# A minibinder against a group II intron maturase-specific domain

Target, a group II intron maturase-specific domain-containing protein from Paenibacillaceae: MERLELTLHPTKTRIVGLWTGDEGFDFLGMHHRKTKAETSQGKVYYTTQQWLTKKAEERIRGVIKERLSPPSMRSRSFAEHVKWLNPKIQGWRNYYYTSYSQKRLAKLDWYMLQRLTRWYAKKRQRRKWMGSIAEVKYIASQYELKTLL

Starting binder, 94 residues: MKIMKELVEALEKEDYDKIFEVFNILKDKFVKKYGVDEDLAWDVLEWSLMNIDDNEDSPIYYALKMYNKKKDEEILEKFLEKLKKLKEEYKKSQ

Backbone model:
């Protein structure tokens, strides 16, 4: 017998996706969506889903890109970038983390890894940056780079 | 090799390591077919992943919808055509 799912699993439960028939709404970088659900006894209730907006995702990607893409940043050490990023990562996680945002935050973590790896490869004068991913994952771990997820 | 099958399966599993491996191959094919700058080609591919809308112009959406309906090579060719078109939209948005 399922705990929270007392109304969802031991009997037939149906979630009716009816965000007013709509996509939900955006407020302060978060998307809010209500979903109709139904208990095994036929009782309708609403649950609220929240996750970061596309615009918020684009803004976060922009911050990372602007930090790591300029040629002038190649003189900075890996540790300097971690020191700069960690407070921002922590702030973004504190604001955007919900049980419904994990996939979007995971994509941003992979974006950050990609940008760090491209920066590192250019700093090391390597043409094919994909070959540096494992090394960058290791270095990031050693300098305790935070994650959004 | 069935590269579009690998892409779709990796997308369904949310296996980002595999997605980026496949993207590296797709980037090379995109560069080769259309002469696109390597960094721009990667940026366009990344952009296509981050804008997963139900849109007929989206390469990722197209691949997901056509995976079981067309041959891999046909899907790949159209995927690359859609990337070329998306590249122009990407450049305008920057």
């Amino acid at each position: 017998m399922e705990r929270l799912e007392l109304t969802l699993h031991p009997t037939k439960t149906r979630i009716v996706g009816l965000w007013t028939g709509d996509e939900g709404f955006d407020f302060l970088g978060m998307h809010h969506r209500k979903t109709k659900a139904e208990t095994s006894q036929g009782k309708v209730y609403y649950t609220t889903q929240q996750w970061l907006t596309k615009k918020a995702e684009e803004r976060i990607r922009g911050v990372i890109k602007e930090r790591l893409s300029p040629p002038s940043m190649r003189s900075r050490s890996f540790a300097e970038h971690v020191k700069w990023l960690n407070p921002k990562i922590q702030g973004w996680r504190n604001y955007y983390y919900t049980s419904y945002s994990q996939k979007r935050l995971a994509k941003l973590d992979w974006y950050m890894l990609q940008r760090l790896t491209r920066w590192y490869a250019k700093k090391r004068q390597r043409r094919k940056w994909m070959g540096s991913i494992a090394e960058v994952k290791y270095i990031a771990s050693q300098y305790e780079l935070k994650t959004l997820l | 090799m069935k590269i579009m099958k690998e892409l779709v399966e990796a997308l369904e599993k949310e296996d980002y390591d595999k997605i980026f491996e496949v993207f590296n191959i797709l980037k090379d094919k995109f560069v080769k077919k259309y002469g696109v700058d390597e960094d721009l080609a990667w940026d366009v591919l990344e952009w296509s992943l981050m804008n997963i809308d139900d849109n007929e112009d989206s390469p990722i959406y197209y691949a997901l919808k056509m995976y079981n309906k067309k041959k891999d090579e046909e899907i790949l060719e159209k995927f690359l055509e859609k990337l070329k078109k998306l590249k122009e939209e990407y450049k305008k948005s920057q």

The site on the target was helical, combining basic residues (including K103, K107, R115, R118 and K122) with the hydrophobic W110, Y111, W129 and M130. The binder faced it mainly with helices 2 and 3. All structures and binding effects described here were computed rather than measured.

## Helix 3 and the outlying contacts

Trial 1 combined E46->K in helix 3 with Y90->L in helix 5, and the predicted grip on the target loosened greatly. Binder E46 had rested against target Y111 and hydrogen-bonded to Q114, while binder Y90 had hydrogen-bonded to target K65. The variant could not be placed reliably. A lysine may have been repelled by this basic surface, and leucine lacks tyrosine's hydroxyl, but neither mutation was tested alone.

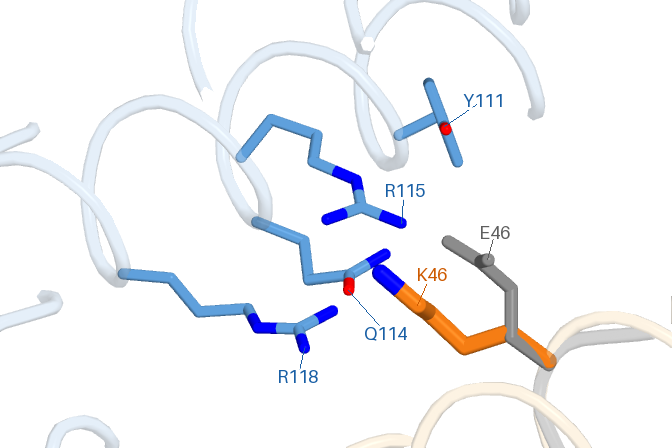
E46->K near target Y111, Q114, R115 and R118, with the variant laid onto the earlier pose (old side chain gray, new orange, target residues blue). Only one of the repeated predictions is pictured each time, with dashes for its possible hydrogen bonds; the text goes by what most predictions agree on, which may be fewer bonds.

In trial 2, the E38->G form was predicted to grip about as tightly as the starting binder. The helix 3 glutamate had only grazed target R127, and glycine made no lasting contact, so there was apparently little to lose.

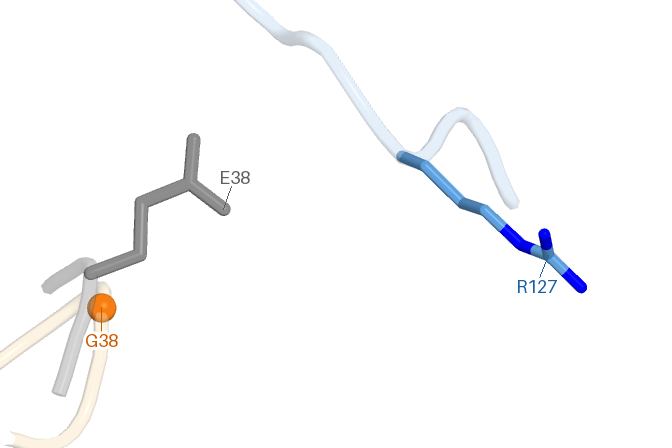
E38->G beside target R127.

Trial 3 indicated that, should E14->Q be adopted, the target would be held about equally tightly. This loop glutamate had formed a salt bridge with target K103, which the neutral glutamine merely brushed. Binder W42 also lost packing against target Q114 and M130. The salt bridge seemed to contribute little.

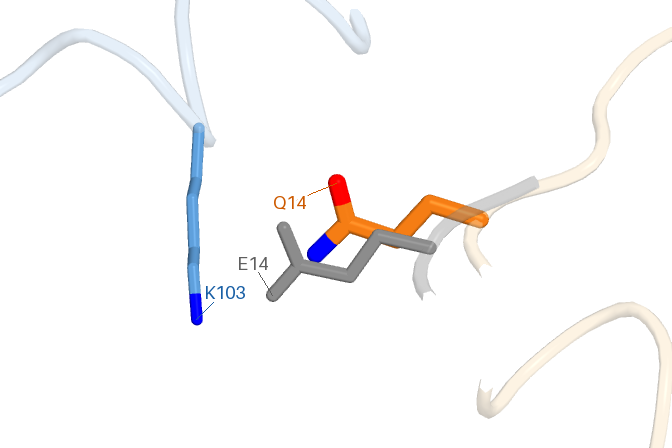
E14->Q beside target K103.

With W42->F in trial 4, the modelled grip tightened. The helix 3 tryptophan had hydrogen-bonded to target Q114 and lain against Q114, W129 and M130; phenylalanine sat against R118 and W129. Binder E38 now reached target W129 and binder D39 gained a backbone hydrogen bond to target R118, although binder E46 lost its bond to Q114. The smaller ring may have let this end of the helix settle better. This variant became the current lead.

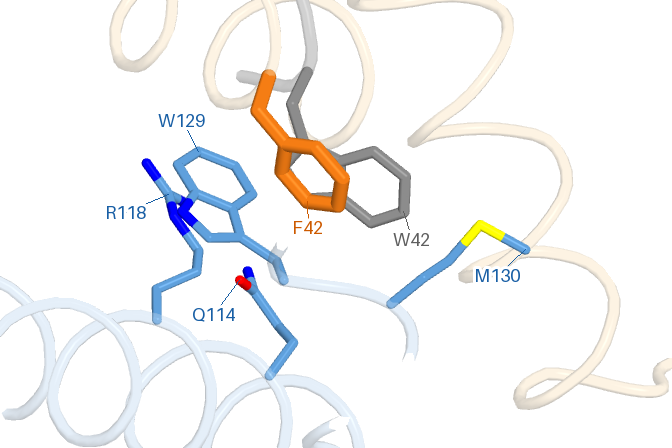
W42->F among target Q114, R118, W129 and M130.

In trial 5, the form carrying F42->N and E46->D was predicted to grip less tightly. Asparagine kept contact with target R118 but lost W129. Aspartate stayed against target Y111, adding a hydrogen bond to Q114 and a salt bridge to R118. Meanwhile, binder D39 lost its bonds to R118, and binder E38 left W129. The new polar contacts apparently did not repay these losses.

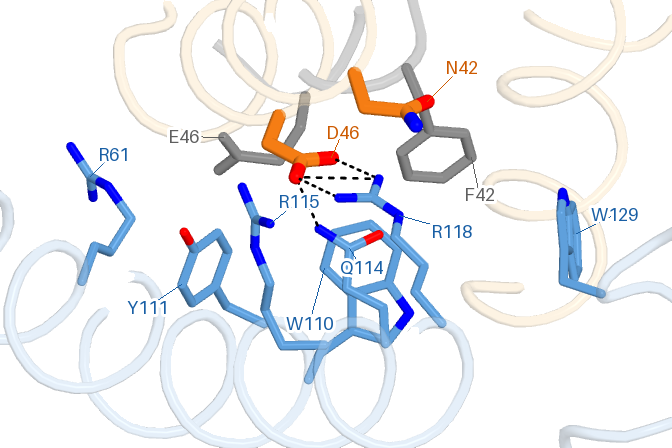
E46->D and F42->N amid target R61, W110, Y111, Q114, R115, R118 and W129.

Trial 6 paired E38->G with E46->T, and the target was expected to be held far more tightly. Glycine only skimmed target W129, which glutamate had leaned on. Threonine touched target W110 as well as Y111, and binder D17 gained contact with target I133. A small, uncharged side chain plausibly suited the aromatic pair. E38->G had been neutral earlier, but with tryptophan at 42, so the credit could not be divided. Both mutations entered the current lead.

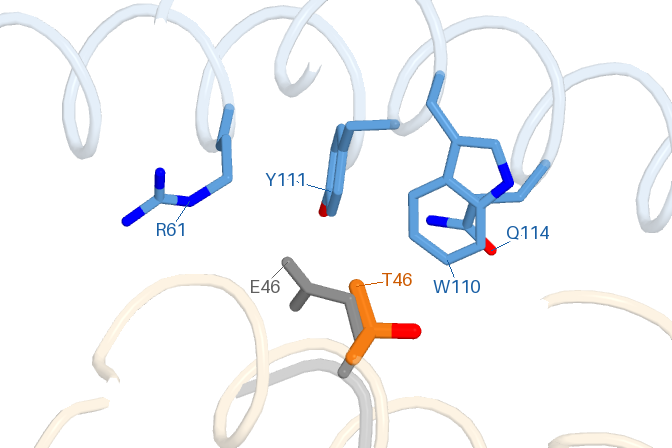
E46->T near target R61, W110, Y111 and Q114.

## The surface around target W110

Trial 7 introduced E14->N and M50->F, and the predicted grip loosened. Asparagine gave up the salt bridge to target K103. In helix 3, methionine had lain against target R61, K107 and W110; phenylalanine kept R61 and K107 but traded W110 for L108 and Y111. Binder D53 gained a salt bridge to target K54. The rigid ring may have fitted less well than the flexible methionine, though this trial could not separate the mutations.

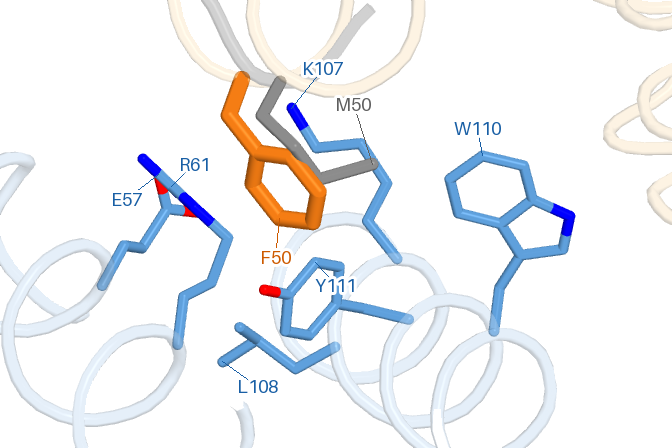
M50->F among target E57, R61, K107, L108, W110 and Y111.

In trial 8, the F42->W form gripped about as tightly in the model as the current lead. Tryptophan kept target W129 and M130, exchanged R118 for W110 and hydrogen-bonded to Q114. Helix 2 contacts shifted too: binder F20, for example, traded target T117 for L113. Phenylalanine's earlier advantage therefore seemed to depend on its surroundings, and it stayed in place.

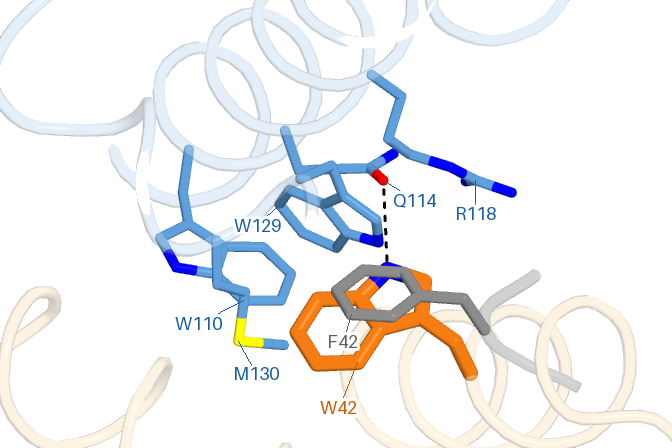
F42->W among target W110, Q114, R118, W129 and M130.

Trial 9 tested E14->N alone, and the target was predicted to be held about equally tightly. The salt bridge to target K103 disappeared, while binder N24 reached target W129 and binder D54 paired with target K54. Since this loop change was tolerated, M50->F was the likely cause of the loss in trial 7.

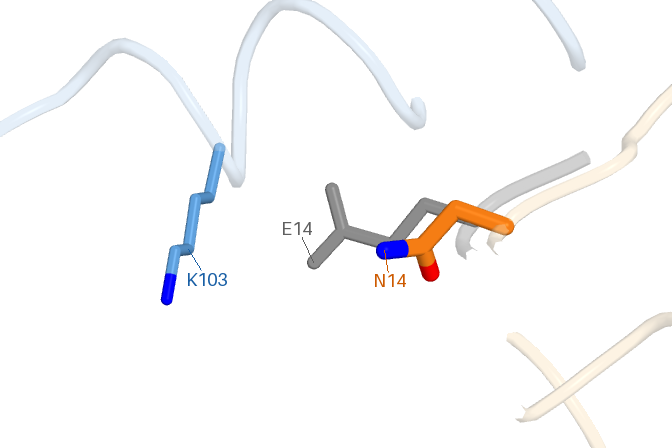
E14->N beside target K103.

With F20->M in trial 10, the computed grip loosened. The helix 2 phenylalanine had nestled among target W110, Q114, T117, M130 and I133. Methionine reached a similar set, with W129 replacing T117, and binder T46 gained a hydrogen bond to target Q114. These contacts did not explain the loss, though a flat ring may fill the hollow better than a flexible chain.

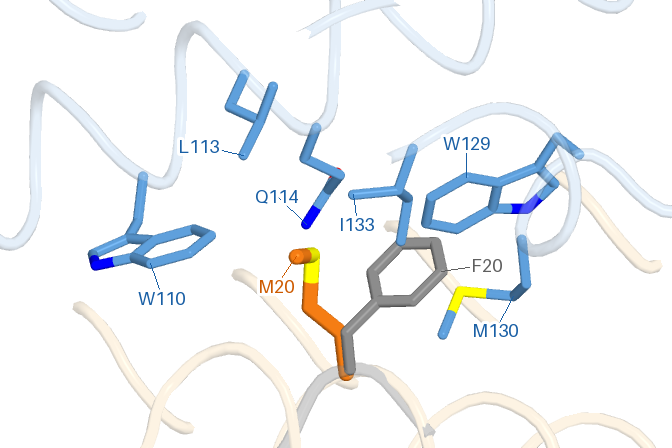
F20->M among target W110, L113, Q114, W129, M130 and I133, with the old binder laid onto the new pose.

In trial 11, the form with F42->V and T46->I was predicted to grip far less tightly. No dependable pose emerged. Binder F42 had covered target R118, W129 and M130, and binder T46 had met target W110 and Y111. Valine may have left a gap, isoleucine may have crowded the aromatic pair, or both.

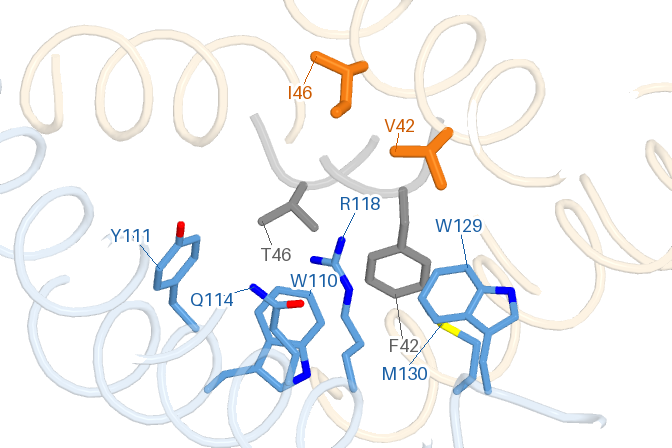
T46->I and F42->V near target W110, Y111, Q114, R118, W129 and M130, with the variant laid onto the earlier pose.

Trial 12 indicated that, should L49->F be adopted, the target would be held more tightly. The helix 3 leucine had touched only target W110. Phenylalanine lay against both W110 and K107, with a backbone hydrogen bond to K107. Binder Y16, I19 and F20 gained contacts with target A106, W110 and W129, respectively, while binder T46 left W110 and binder D17 left I133. The larger ring probably covered the tryptophan and the lysine's hydrocarbon stem better. This variant became the current lead.

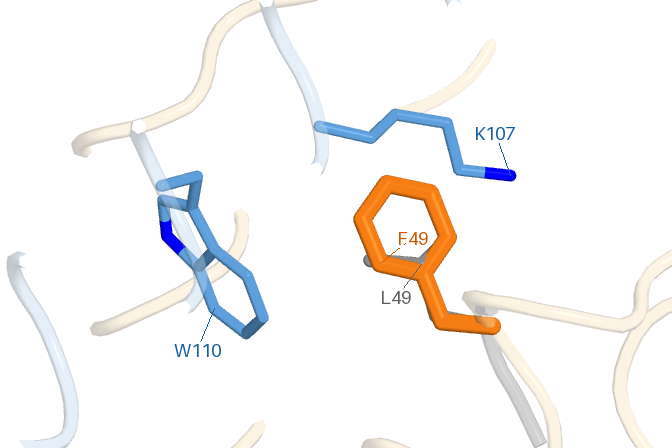
L49->F beside target K107 and W110.

With M50->Y in trial 13, the predicted grip loosened. Tyrosine retained target R61, K107 and Y111 and added backbone-directed hydrogen bonds to the latter two, but lost W110. Binder Y16 also lost target A106. Both rings tried at 50 had given up W110, suggesting that methionine's flexibility let it reach where they could not.

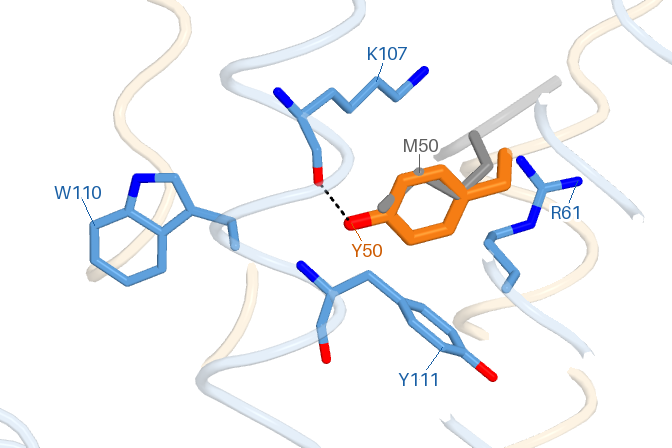
M50->Y among target R61, K107, W110 and Y111.

## Contacts with target R118, W129 and K65

In trial 14, the form carrying D39->F and F42->M was predicted to grip far less tightly. Binder D39, in helix 3, had formed salt bridges with target R118 and K122 and touched W129; binder F42 had rested on target Q114, R118 and W129. The variant's placement was uncertain. Losing the charge, the ring at 42 or both could have been responsible.

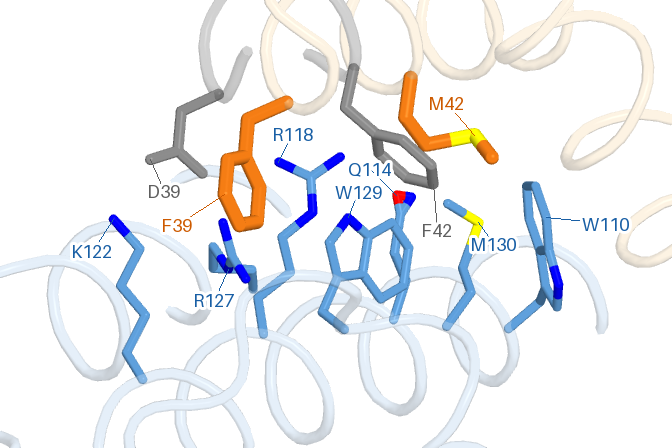
D39->F and F42->M near target W110, Q114, R118, K122, R127, W129 and M130.

Trial 15 introduced G38->E, and the target was expected to be held far more weakly. Glycine had just skimmed target W129. Glutamate formed a salt bridge with target R118, but the binder shifted: its Y16 lost target K107, its F20 lost target W110 and M130, and its K27 came near the like-charged R118. The new bridge may have favored a poorer pose. Because the two residues had been interchangeable in trial 2, the preference for glycine appeared to depend on the intervening mutations.

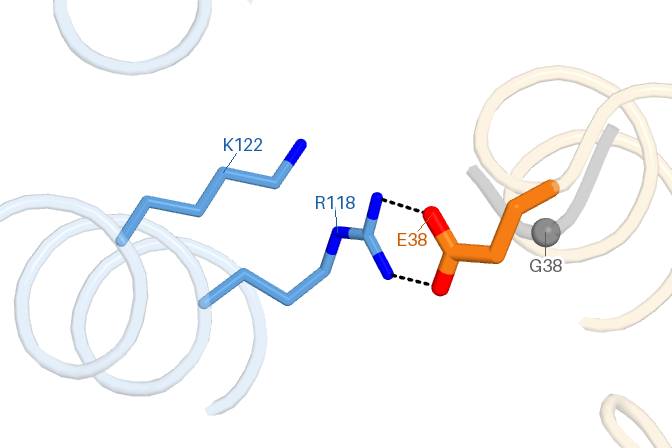
G38->E near target R118 and K122.

With Q94->W in trial 16, the modelled grip neither tightened nor loosened appreciably. The binder's C-terminal glutamine had hydrogen-bonded to target K65, whereas tryptophan found no stable partner. A bond from a presumably mobile chain end seemed to be worth little.

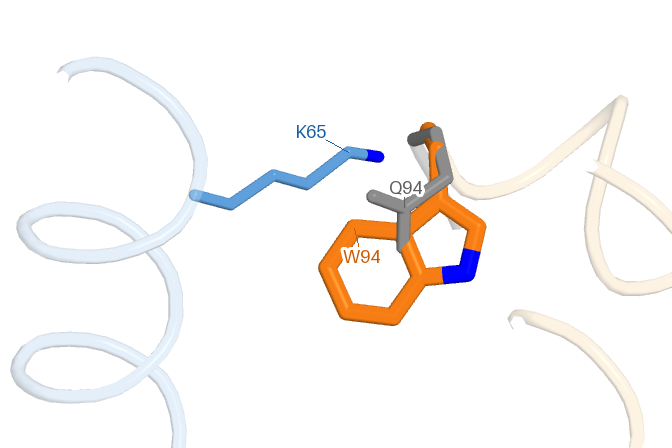
Q94->W beside target K65.

In trial 17, the form with E14->Q and F20->L was predicted to grip far less tightly. Glutamine again dropped the salt bridge to target K103. Leucine kept target W110 and M130 but lost Q114, T117, W129 and I133, and binder K27 and D39 also left W129. As E14->Q had been tolerated earlier, an underfilled hollow at 20 was the likelier cause, although F20->L was not tested alone.

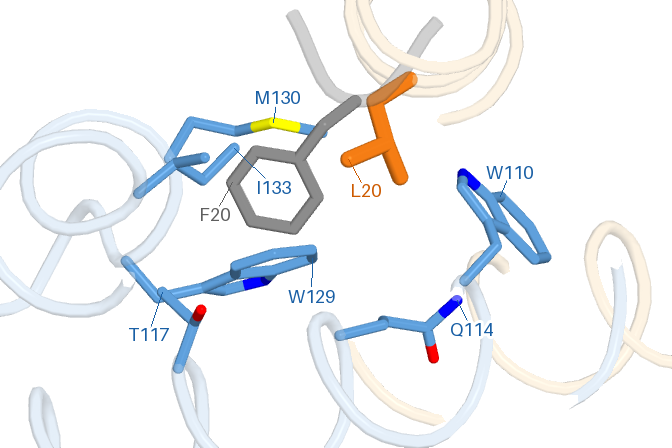
F20->L among target W110, Q114, T117, W129, M130 and I133.

Trial 18 indicated that, should K27->I be adopted, the target would be held far more weakly. The helix 2 lysine had rested against target W129, and isoleucine touched both W129 and M130. However, binder F20 lost W129, binder E21 lost M130 and binder D39 lost its backbone bond to target R118, while binder D17 and F42 gained contacts. The branched side chain may have disturbed its neighbors, but the contacts did not explain so large a loss.

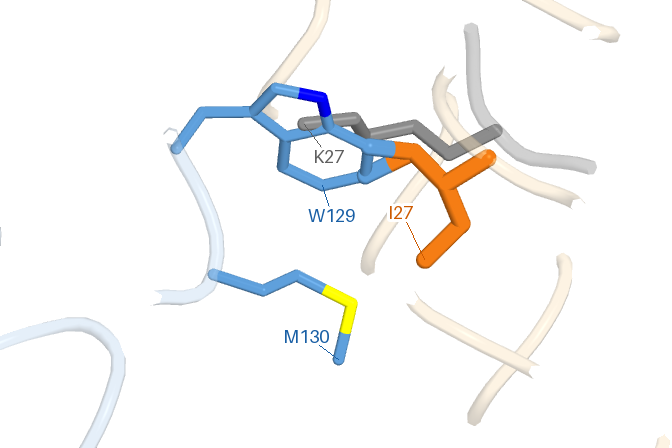
K27->I beside target W129 and M130.

## What the target wants from a binder

The best design came from trial 12 and carried E38->G, W42->F, E46->T and L49->F. Its interface was modelled with confidence, and it was predicted to bind far more tightly than the starting binder.

Final binder: MKIMKELVEALEKEDYDKIFEVFNILKDKFVKKYGVDGDLAFDVLTWSFMNIDDNEDSPIYYALKMYNKKKDEEILEKFLEKLKKLKEEYKKSQ

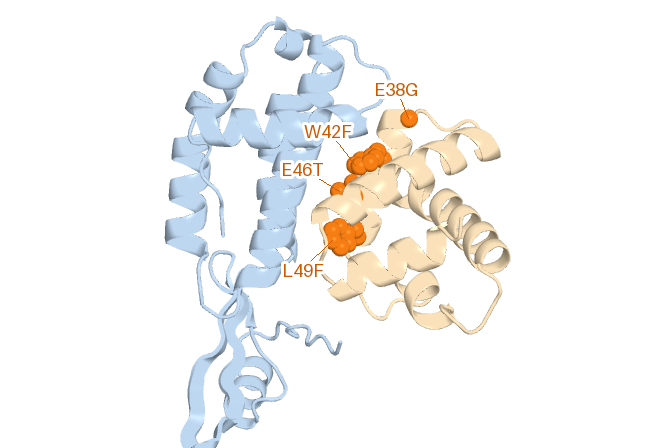
The final complex, with the target pale blue, the binder pale orange and the side chains that differ from the start as orange spheres.

The predictions favored an aromatic core on binder helices 2 and 3: phenylalanine at 20 between target W110 and M130, phenylalanine or tryptophan at 42 against target W129, and phenylalanine at 49 over target K107 and W110. Around it, they favored flexible methionine at 50, lysine at 27, and glycine at 38 together with threonine at 46. Binder D39 and D43 complemented target R115, R118 and K122, though neither was tested alone. Binder positions 14 and 94 tolerated the changes tried.

The predictions argued against replacing the ring at 20, putting rings at 50, using isoleucine at 27 or restoring glutamate at 38 once the core had changed. Every paired mutation that removed the ring at 42 also fared worse. Extra salt bridges and hydrogen bonds were not favored when they came at the expense of packing against target W110 and W129.